The target is Amb a 11.0101, a cysteine protease and pollen allergen of short ragweed, Ambrosia artemisiifolia. The site spans loops, helices and strands, and mixes nonpolar surface with polar and charged side chains.

Target sequence: GSAPGSIDTDPNKDFIYANVTKIPDKVDWREKNAVTDVKGQGGCGSCWAFAAVVALEGINAIRTGKLVKFSEQQLVDCDMTNAGCDGGLMEPAFTYVIKHGGIAPEASYPYVGKRETCDKAKIKDVLKIDGRQNVPGLDEEALRKAVAHQPVATGIQLSGHGLQFYSEGVYTGDCGTEPNHGVGIVGYGENEKGIKFWTVKNSWGPTWGEKGYIHLQRGARKEGLCGVAMHSSFPIMNDPNPPKDDPNGPKDDPDAPKDPKF

Starting nanobody (VHH): EVQLVESGGGVVQPGGSLRLSCAASGFDLRYYTMSWVRQAPGKGPEWVSSIASFFNFKMYADSVKGRFTISRDNSKNTLYLQMNSLRPEDTALYYCAKDQLPGEYFDRSSQGTLVTVSS

In silico complex, binder last:
Amino acid sequence: GSAPGSIDTDPNKDFIYANVTKIPDKVDWREKNAVTDVKGQGGCGSCWAFAAVVALEGINAIRTGKLVKFSEQQLVDCDMTNAGCDGGLMEPAFTYVIKHGGIAPEASYPYVGKRETCDKAKIKDVLKIDGRQNVPGLDEEALRKAVAHQPVATGIQLSGHGLQFYSEGVYTGDCGTEPNHGVGIVGYGENEKGIKFWTVKNSWGPTWGEKGYIHLQRGARKEGLCGVAMHSSFPIMNDPNPPKDDPNGPKDDPDAPKDPKF
Amino acid sequence: EVQLVESGGGVVQPGGSLRLSCAASGFDLRYYTMSWVRQAPGKGPEWVSSIASFFNFKMYADSVKGRFTISRDNSKNTLYLQMNSLRPEDTALYYCAKDQLPGEYFDRSSQGTLVTVSS
């Protein structure tokens, strides 16, 4: 991993995880206390805000050790580059958080499921982030490198008849490659049948899918199944003690963590 | 190897129209948020408009909303900016950019195309 690209999103900046060479075969950020309970967006088209918040909650938990719910409502009300309940993008949401002083806890600015006037008095005790980056598109290995280090926001095509009724297992069907729904990737792995998957947190409540989650087949096509590898992004929160360039080399302290999970 | 080549600028009178083009190579522009940024003489860069892959979601700076339209032609890998009702304050070098959002630092990597609006 290289130095973070916290000051801009220039496409000439190197992907911070490009040079990572060893990552686990499976990751589940839920097991690392980095994912909050499944939420519901209701009748508001705010999936973009929920997807962005999954990634923000994740990096906050990883960097600080504290799992905190953050406010989708602040994004819906206050991020004027997006369209509230009429849609939006996760990348501008991260830029809003960078430029406008951070994102408040859910408890300070609760979700009400419709766009309201931005209430700046509720914006307190904020999470601040240092930057944002896109994962190189059409590259599921780059995506796996990013997810090995933090939850990642992405777009998928999650509409139509078949996916509305998804209930369990690794989904291997066709859902297209025109992303129209924002979600959070919180892990990856392989099931007992040898099918590799992404663990994806949706925002349609805990009764949809597998307790609010879908497992999408990994490795099926260059765009990623449902377009999962086409438009992925993540926040950057600088690590005050970054790993050295030799993450698998010998260590003076045998009790020190050597695994990028930590 | 990412390249962006702007064209379509020129001299127009106030109230006139121009259509700018941005030919992209080295990547498929439909998978990225694409933007127009402009820089007037003696001023810093100003974000103008963006278009994203999600639903062709379009964003505009307040100064151009209602007058400018961003679009793209994926078969030609080309981004467009239709500029109507041009004003002298629209005079600037116009650049297209990959992954550039409002308020972010802009590091110019192309020559841009000059739009001059003068009476």

All structures and effects on binding described here are computed predictions, not measurements. Residues are numbered sequentially along each chain, not by an antibody scheme.

In the starting model, binder F54 and F57 gather around target L89, while binder Y31 lies against target L138 and M230. Binder D99 and E104 make polar contacts with target R132. This nanobody is the first working design, meaning the best so far, on which each trial is built and against which it is judged.

Trial 1 makes the mutation A52I, which is predicted to weaken binding. Binder A52 rests against target L89, and with isoleucine the nanobody cannot be placed reliably. A larger nonpolar side chain can suit a leucine neighbour, but there may be room here for little more than a methyl group. Alanine stays.

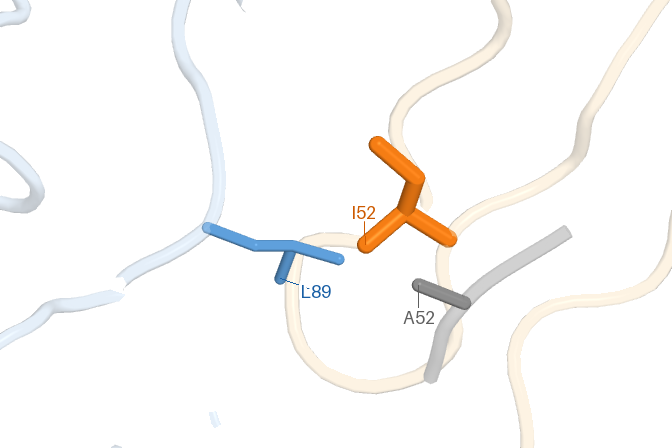
Binder mutation A52I beside target L89, with the old side chain in gray, the new one in orange and the target in blue. Dashes in these pictures mark polar contacts in a single prediction; the text counts only contacts that most of the models share.

Trial 2 combines Y31F and L101G, and predicted binding weakens. The first removes a hydroxyl from the ring lying on target L138 and M230. The second removes the whole side chain that meets target E91, P92 and R132, and may loosen the binder's loop. The new pose is uncertain, so neither mutation can be singled out, and both are dropped.

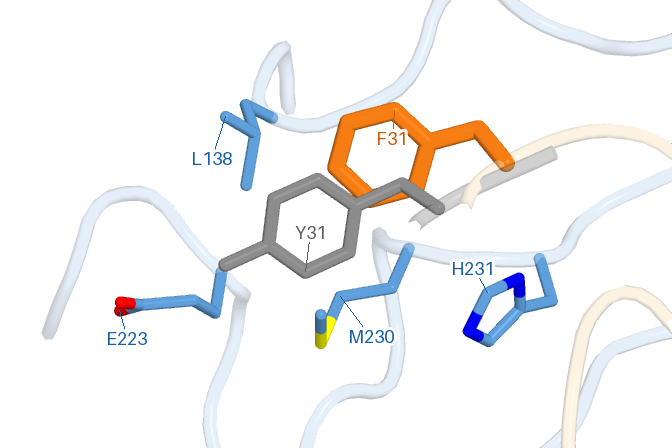
Y31F with target L138, E223, M230 and H231.

In trial 3, Y105W and D107E leave predicted binding about the same. Binder position 105 trades contact with target D8 for contact with target A3 and a backbone hydrogen bond to target T9. Binder D107 sits near the like charge of target D10, whereas E107 only grazes target N12. Binder F55 also gains a backbone hydrogen bond to target P179. These contacts look attractive but bring no clear advantage, and the working design stands.

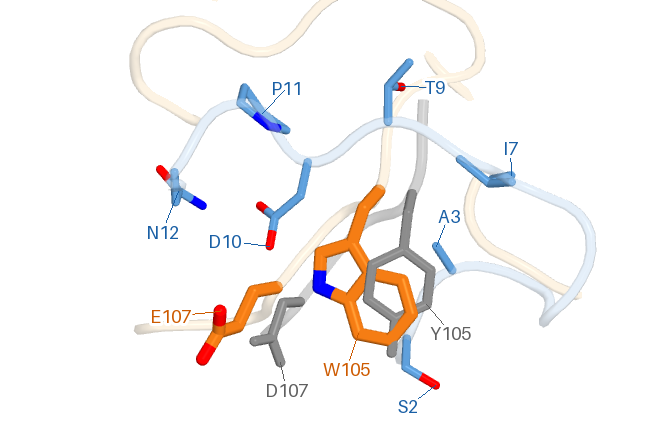
Y105W and D107E with target S2, A3, T9, D10 and N12.

Trial 4, Y32K, is predicted to weaken binding. Binder Y32 only brushes target G137 and H231, and the variant has no dependable pose, so contacts do not explain the result. The ring may support the binder's own loop, or a positive charge may be unwelcome here. Tyrosine is kept.

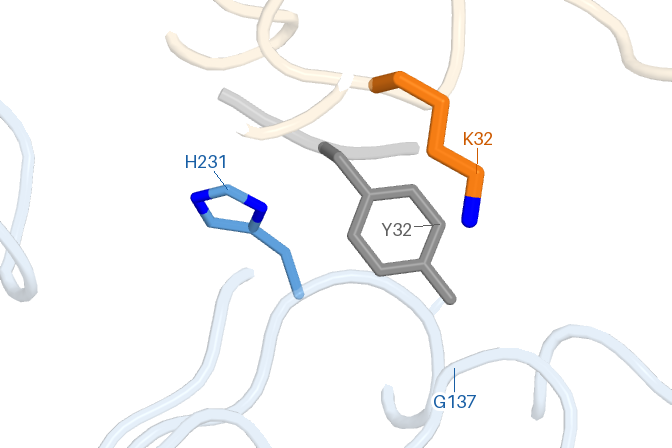
Y32K with target G137 and H231.

Trial 5 tests Y105D, with essentially no change in predicted binding. The tyrosine's contact with target D8 gives way to a hydrogen bond between the aspartate and target S2. Since both tryptophan and aspartate are tolerated, this position probably contributes little. The mutation is not adopted in this trial.

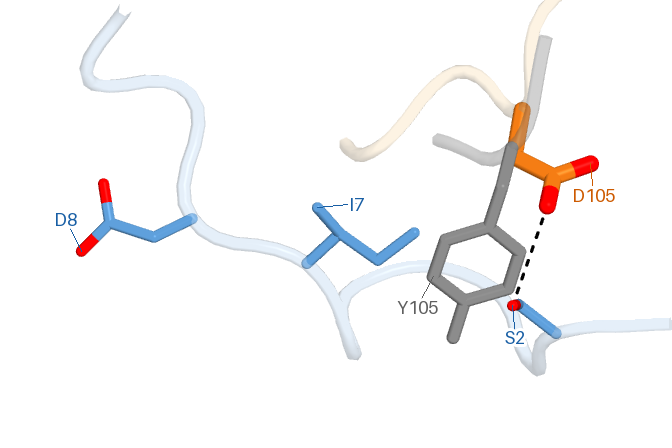
Y105D with target S2, I7 and D8.

Trial 6 pairs F55T with D99L, and the prediction is weaker binding. Binder F55 leans on target N180, while binder D99 has a backbone hydrogen bond with target R132 and a hydrogen bond to target N134. Threonine offers less surface than phenylalanine, and leucine's side chain cannot form hydrogen bonds. Either loss could matter, but the variant's placement is unclear. Both are discarded.

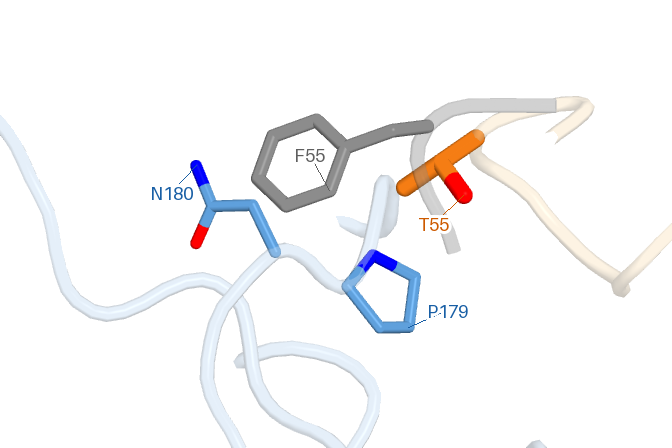
F55T, overlaid on the working design's pose, with target P179 and N180.

Trial 7 introduces F55E and G103Y, which together are predicted to weaken binding. A charge replaces the ring against target N180, and a bulky residue replaces the glycine that makes a backbone hydrogen bond to target K99. Glycine allows turns that other residues resist, so loop strain is possible, though no trustworthy pose is available to show it. Neither mutation is kept.

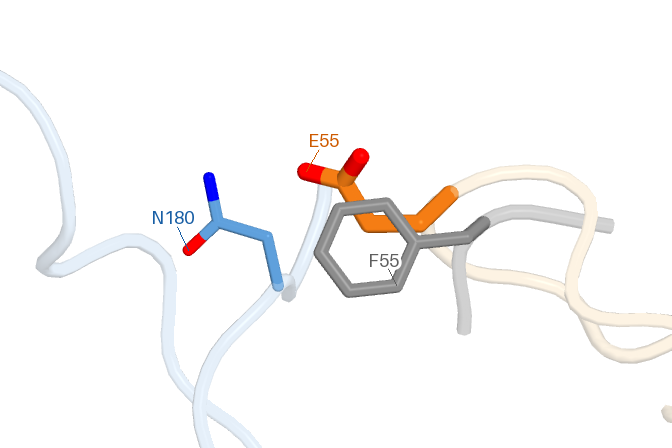
F55E beside target N180.

With S53H and E104Q, trial 8 also weakens predicted binding. Binder S53 lies at the fringe of target P179 and H231, where histidine could be crowded. Binder E104 touches and hydrogen bonds to target T95 and forms a salt bridge with target R132, which neutral glutamine cannot preserve. The modelled complex is too uncertain to separate these explanations, and the pair is set aside.

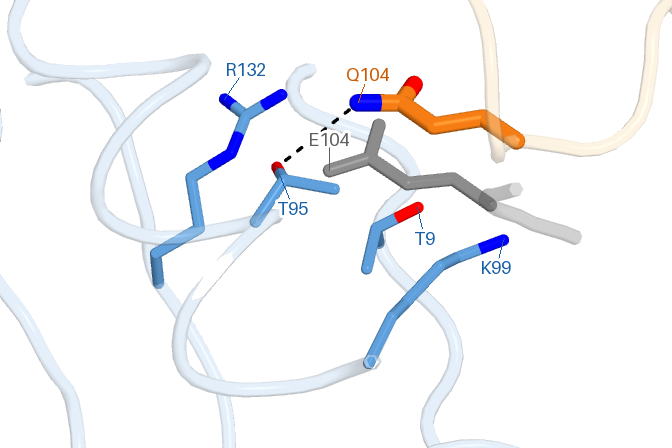
E104Q with target T9, T95, K99 and R132.

Trial 9 combines F54L and Y105D and is predicted to strengthen binding. Binder L54 keeps the phenylalanine's contacts with target L89, M90, P179 and H231, giving up target G155, while binder D105 has no lasting partner. The nanobody shifts, bringing its F55 against target G88 and H181 and its R108 against target I7.

Because Y105D alone makes little difference, F54L is the likely source of the gain. Leucine remains nonpolar but is smaller, which may let the neighbouring ring settle against the target. Both mutations enter the working design.

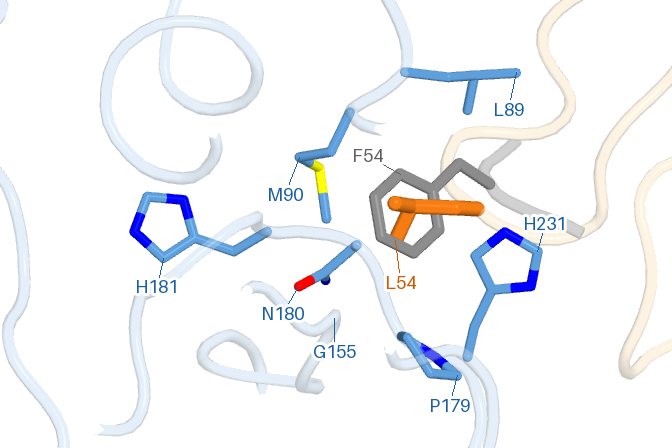
F54L with target L89, M90, G155, P179, N180, H181 and H231.

Trial 10 adds Q100E, and binding is predicted to weaken. Binder Q100 makes only glancing contact with target I7 and T9, and the variant cannot be positioned with confidence. Glutamate has nearly the same shape, which points to charge, perhaps repulsion from target D8 or from the binder's own acidic loop. Glutamine remains.

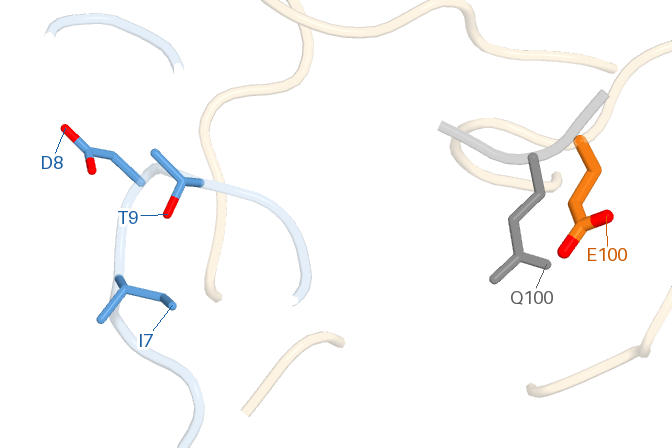
Q100E with target I7, D8 and T9.

Trial 11 tries Q100P with D107Y, giving weaker predicted binding. The proline keeps a faint contact with target T9 but not I7. The tyrosine lies along target T9, D10 and P11, where the aspartate only skims I7. As the pose moves, binder S53 gains a hydrogen bond to target H231 and binder R108 leaves target I7. Added contacts need not mean improvement, and proline's rigid backbone may carry a cost. Both mutations are rejected.

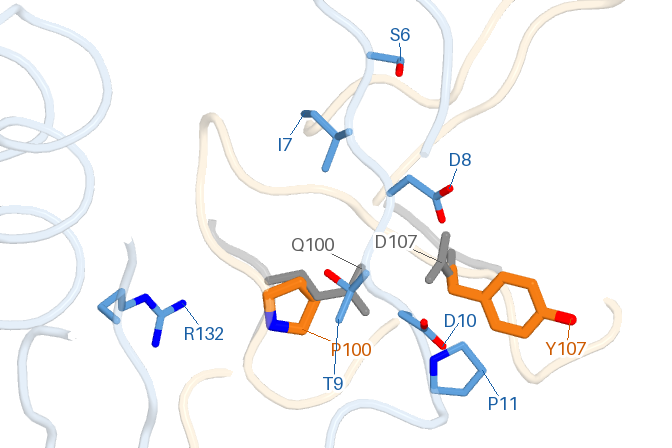
Q100P and D107Y with target I7, T9, D10, P11 and R132.

In trial 12, Q100P and D107G are likewise predicted to weaken binding. Both original residues lightly touch target I7, and no reliable pose emerges after the change. Proline is common to this trial and the previous one, which makes it a suspect, but it is not tested alone. The working design is unchanged.

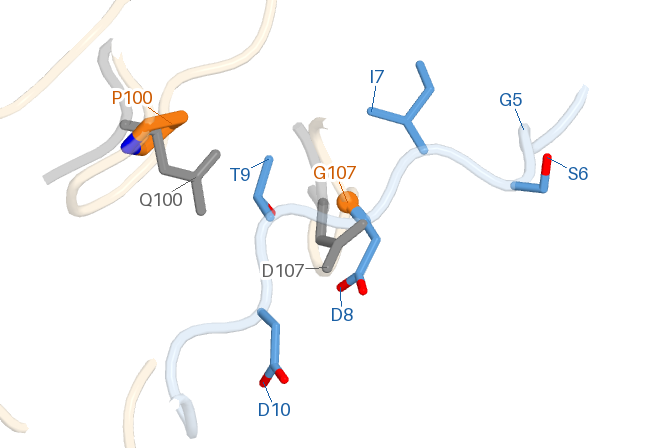
Q100P and D107G with the target stretch from G5 to D10.

Trial 13 brings in F57H and R108Y, and predicted binding weakens sharply. Binder F57 covers target N82, A83, G87, G88 and L89, while binder R108 meets target I7. Glycine-rich loops expose backbone that a phenyl ring can lie against, and the smaller, more polar histidine may do this poorly. With an uncertain pose and a second mutation present, that remains an inference. Neither is carried forward.

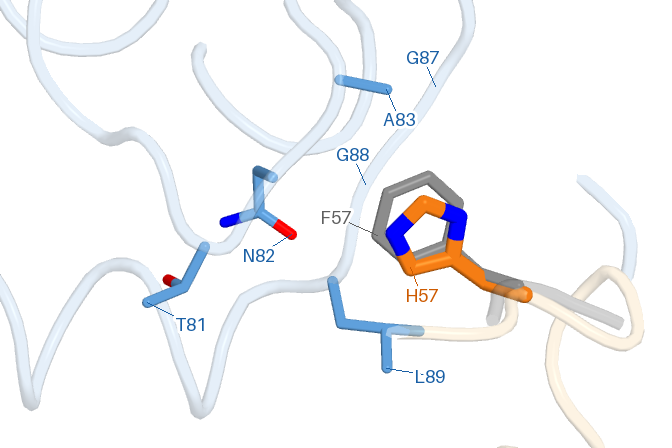
F57H with target T81, N82, A83, G87, G88 and L89.

Trial 14 pairs Y31M with D107V and is predicted to strengthen binding greatly. Binder M31 retains the contacts with target L138 and M230 and adds target G137. Binder V107 has no persistent contact, where the aspartate grazes target I7. The pose shifts so that binder L54 exchanges target H231 for N180 and H181. Binder F55 leaves target G88 and H181 but gains a backbone hydrogen bond to target P179.

Flexible methionine may fit the nonpolar patch better than a rigid ring, and valine removes a negative charge that may be unfavourable near the target's acidic N-terminal stretch. The credit cannot be divided, and both join the working design.

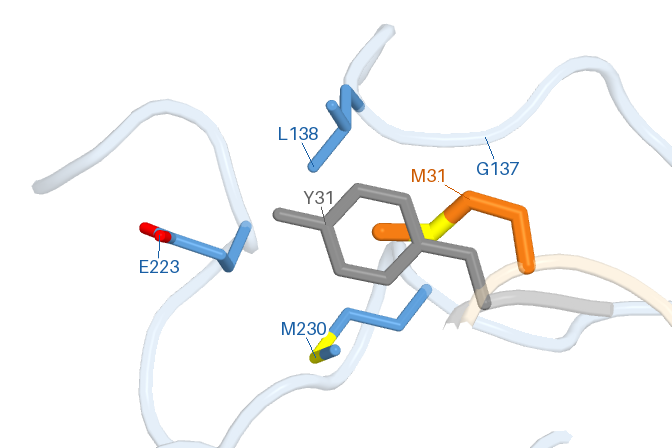
Y31M with target G137, L138, E223 and M230.

Trial 15 makes P102F, for which the prediction is weaker binding. Like the proline, the larger ring touches target T81 and finds no further partner. The nanobody moves, gaining contacts from its S53 and L54 to target H231 and from its F55 to target M90. However, binder L54 loses target N180 and H181, and binder D99 loses its backbone hydrogen bond with target R132. Proline may hold the loop in a useful shape, and it stays.

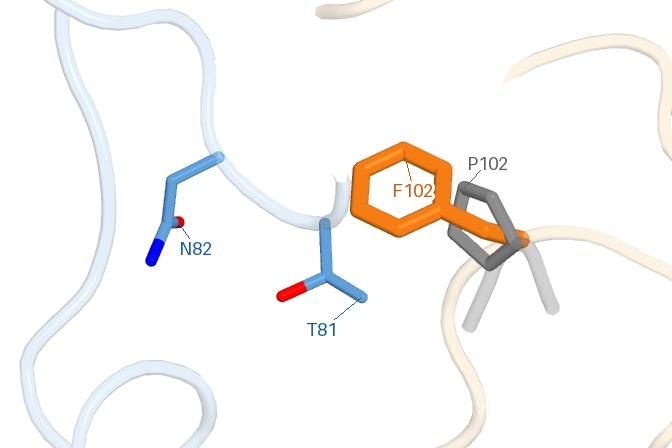
P102F with target T81 and N82, the old binder overlaid on the new pose.

Trial 16 tests T33V, which is predicted to strengthen binding. Both side chains make only marginal contact with target L89, E91 and H231. Elsewhere, binder F55 regains target H181 and binder D99 loses its hydrogen bond to target N134, so the contacts offer no clear explanation. Swapping a hydroxyl for a methyl may suit a partly buried position without changing its shape. The mutation is kept.

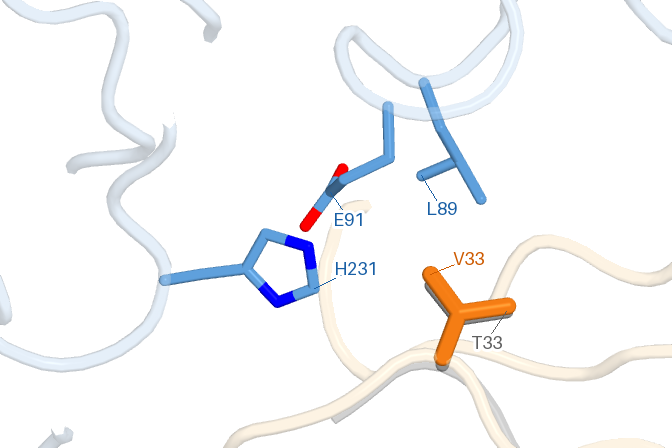
T33V with target L89, E91 and H231.

The best design overall carries Y31M, T33V, F54L, Y105D and D107V. It is predicted to bind far more strongly than the starting nanobody, and its interface is modelled with confidence.

Final sequence: EVQLVESGGGVVQPGGSLRLSCAASGFDLRMYVMSWVRQAPGKGPEWVSSIASLFNFKMYADSVKGRFTISRDNSKNTLYLQMNSLRPEDTALYYCAKDQLPGEDFVRSSQGTLVTVSS

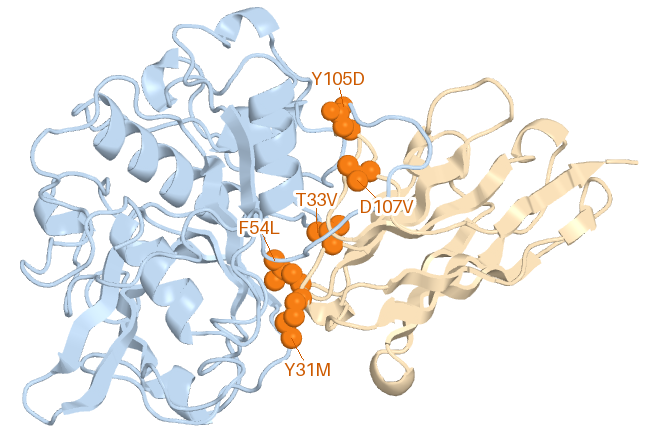
The final complex, with the target in pale blue, the binder in pale orange and the side chains that differ from the start as orange spheres.

Against this target, the predictions favor a closely fitted nonpolar centre. A small A52, an aliphatic L54 and an aromatic F57 on the binder surround target L89. Binder F55 sets its ring against target C47, G88, N180 and H181 while its backbone bonds to target P179. Valine is preferred to threonine at binder position 33. A flexible methionine at 31, on target G137, L138 and M230, is favored together with an uncharged valine at 107.

Alongside this centre, the favored design keeps the acidic binder residues D99 and E104 in salt bridges with target R132. Between them, binder L101 covers target E91, P92 and R132, binder P102 touches target T81, and binder G103 bonds through its backbone to target K99. Binder position 105 accepts quite different side chains.

The predictions argue against added bulk at binder positions 52 and 102, lysine at 32 and glutamate at 100. Less certainly, because the mutations come in pairs, they also discourage proline at 100, polar replacements for the rings at 55 and 57, and removal of the acids that face target R132.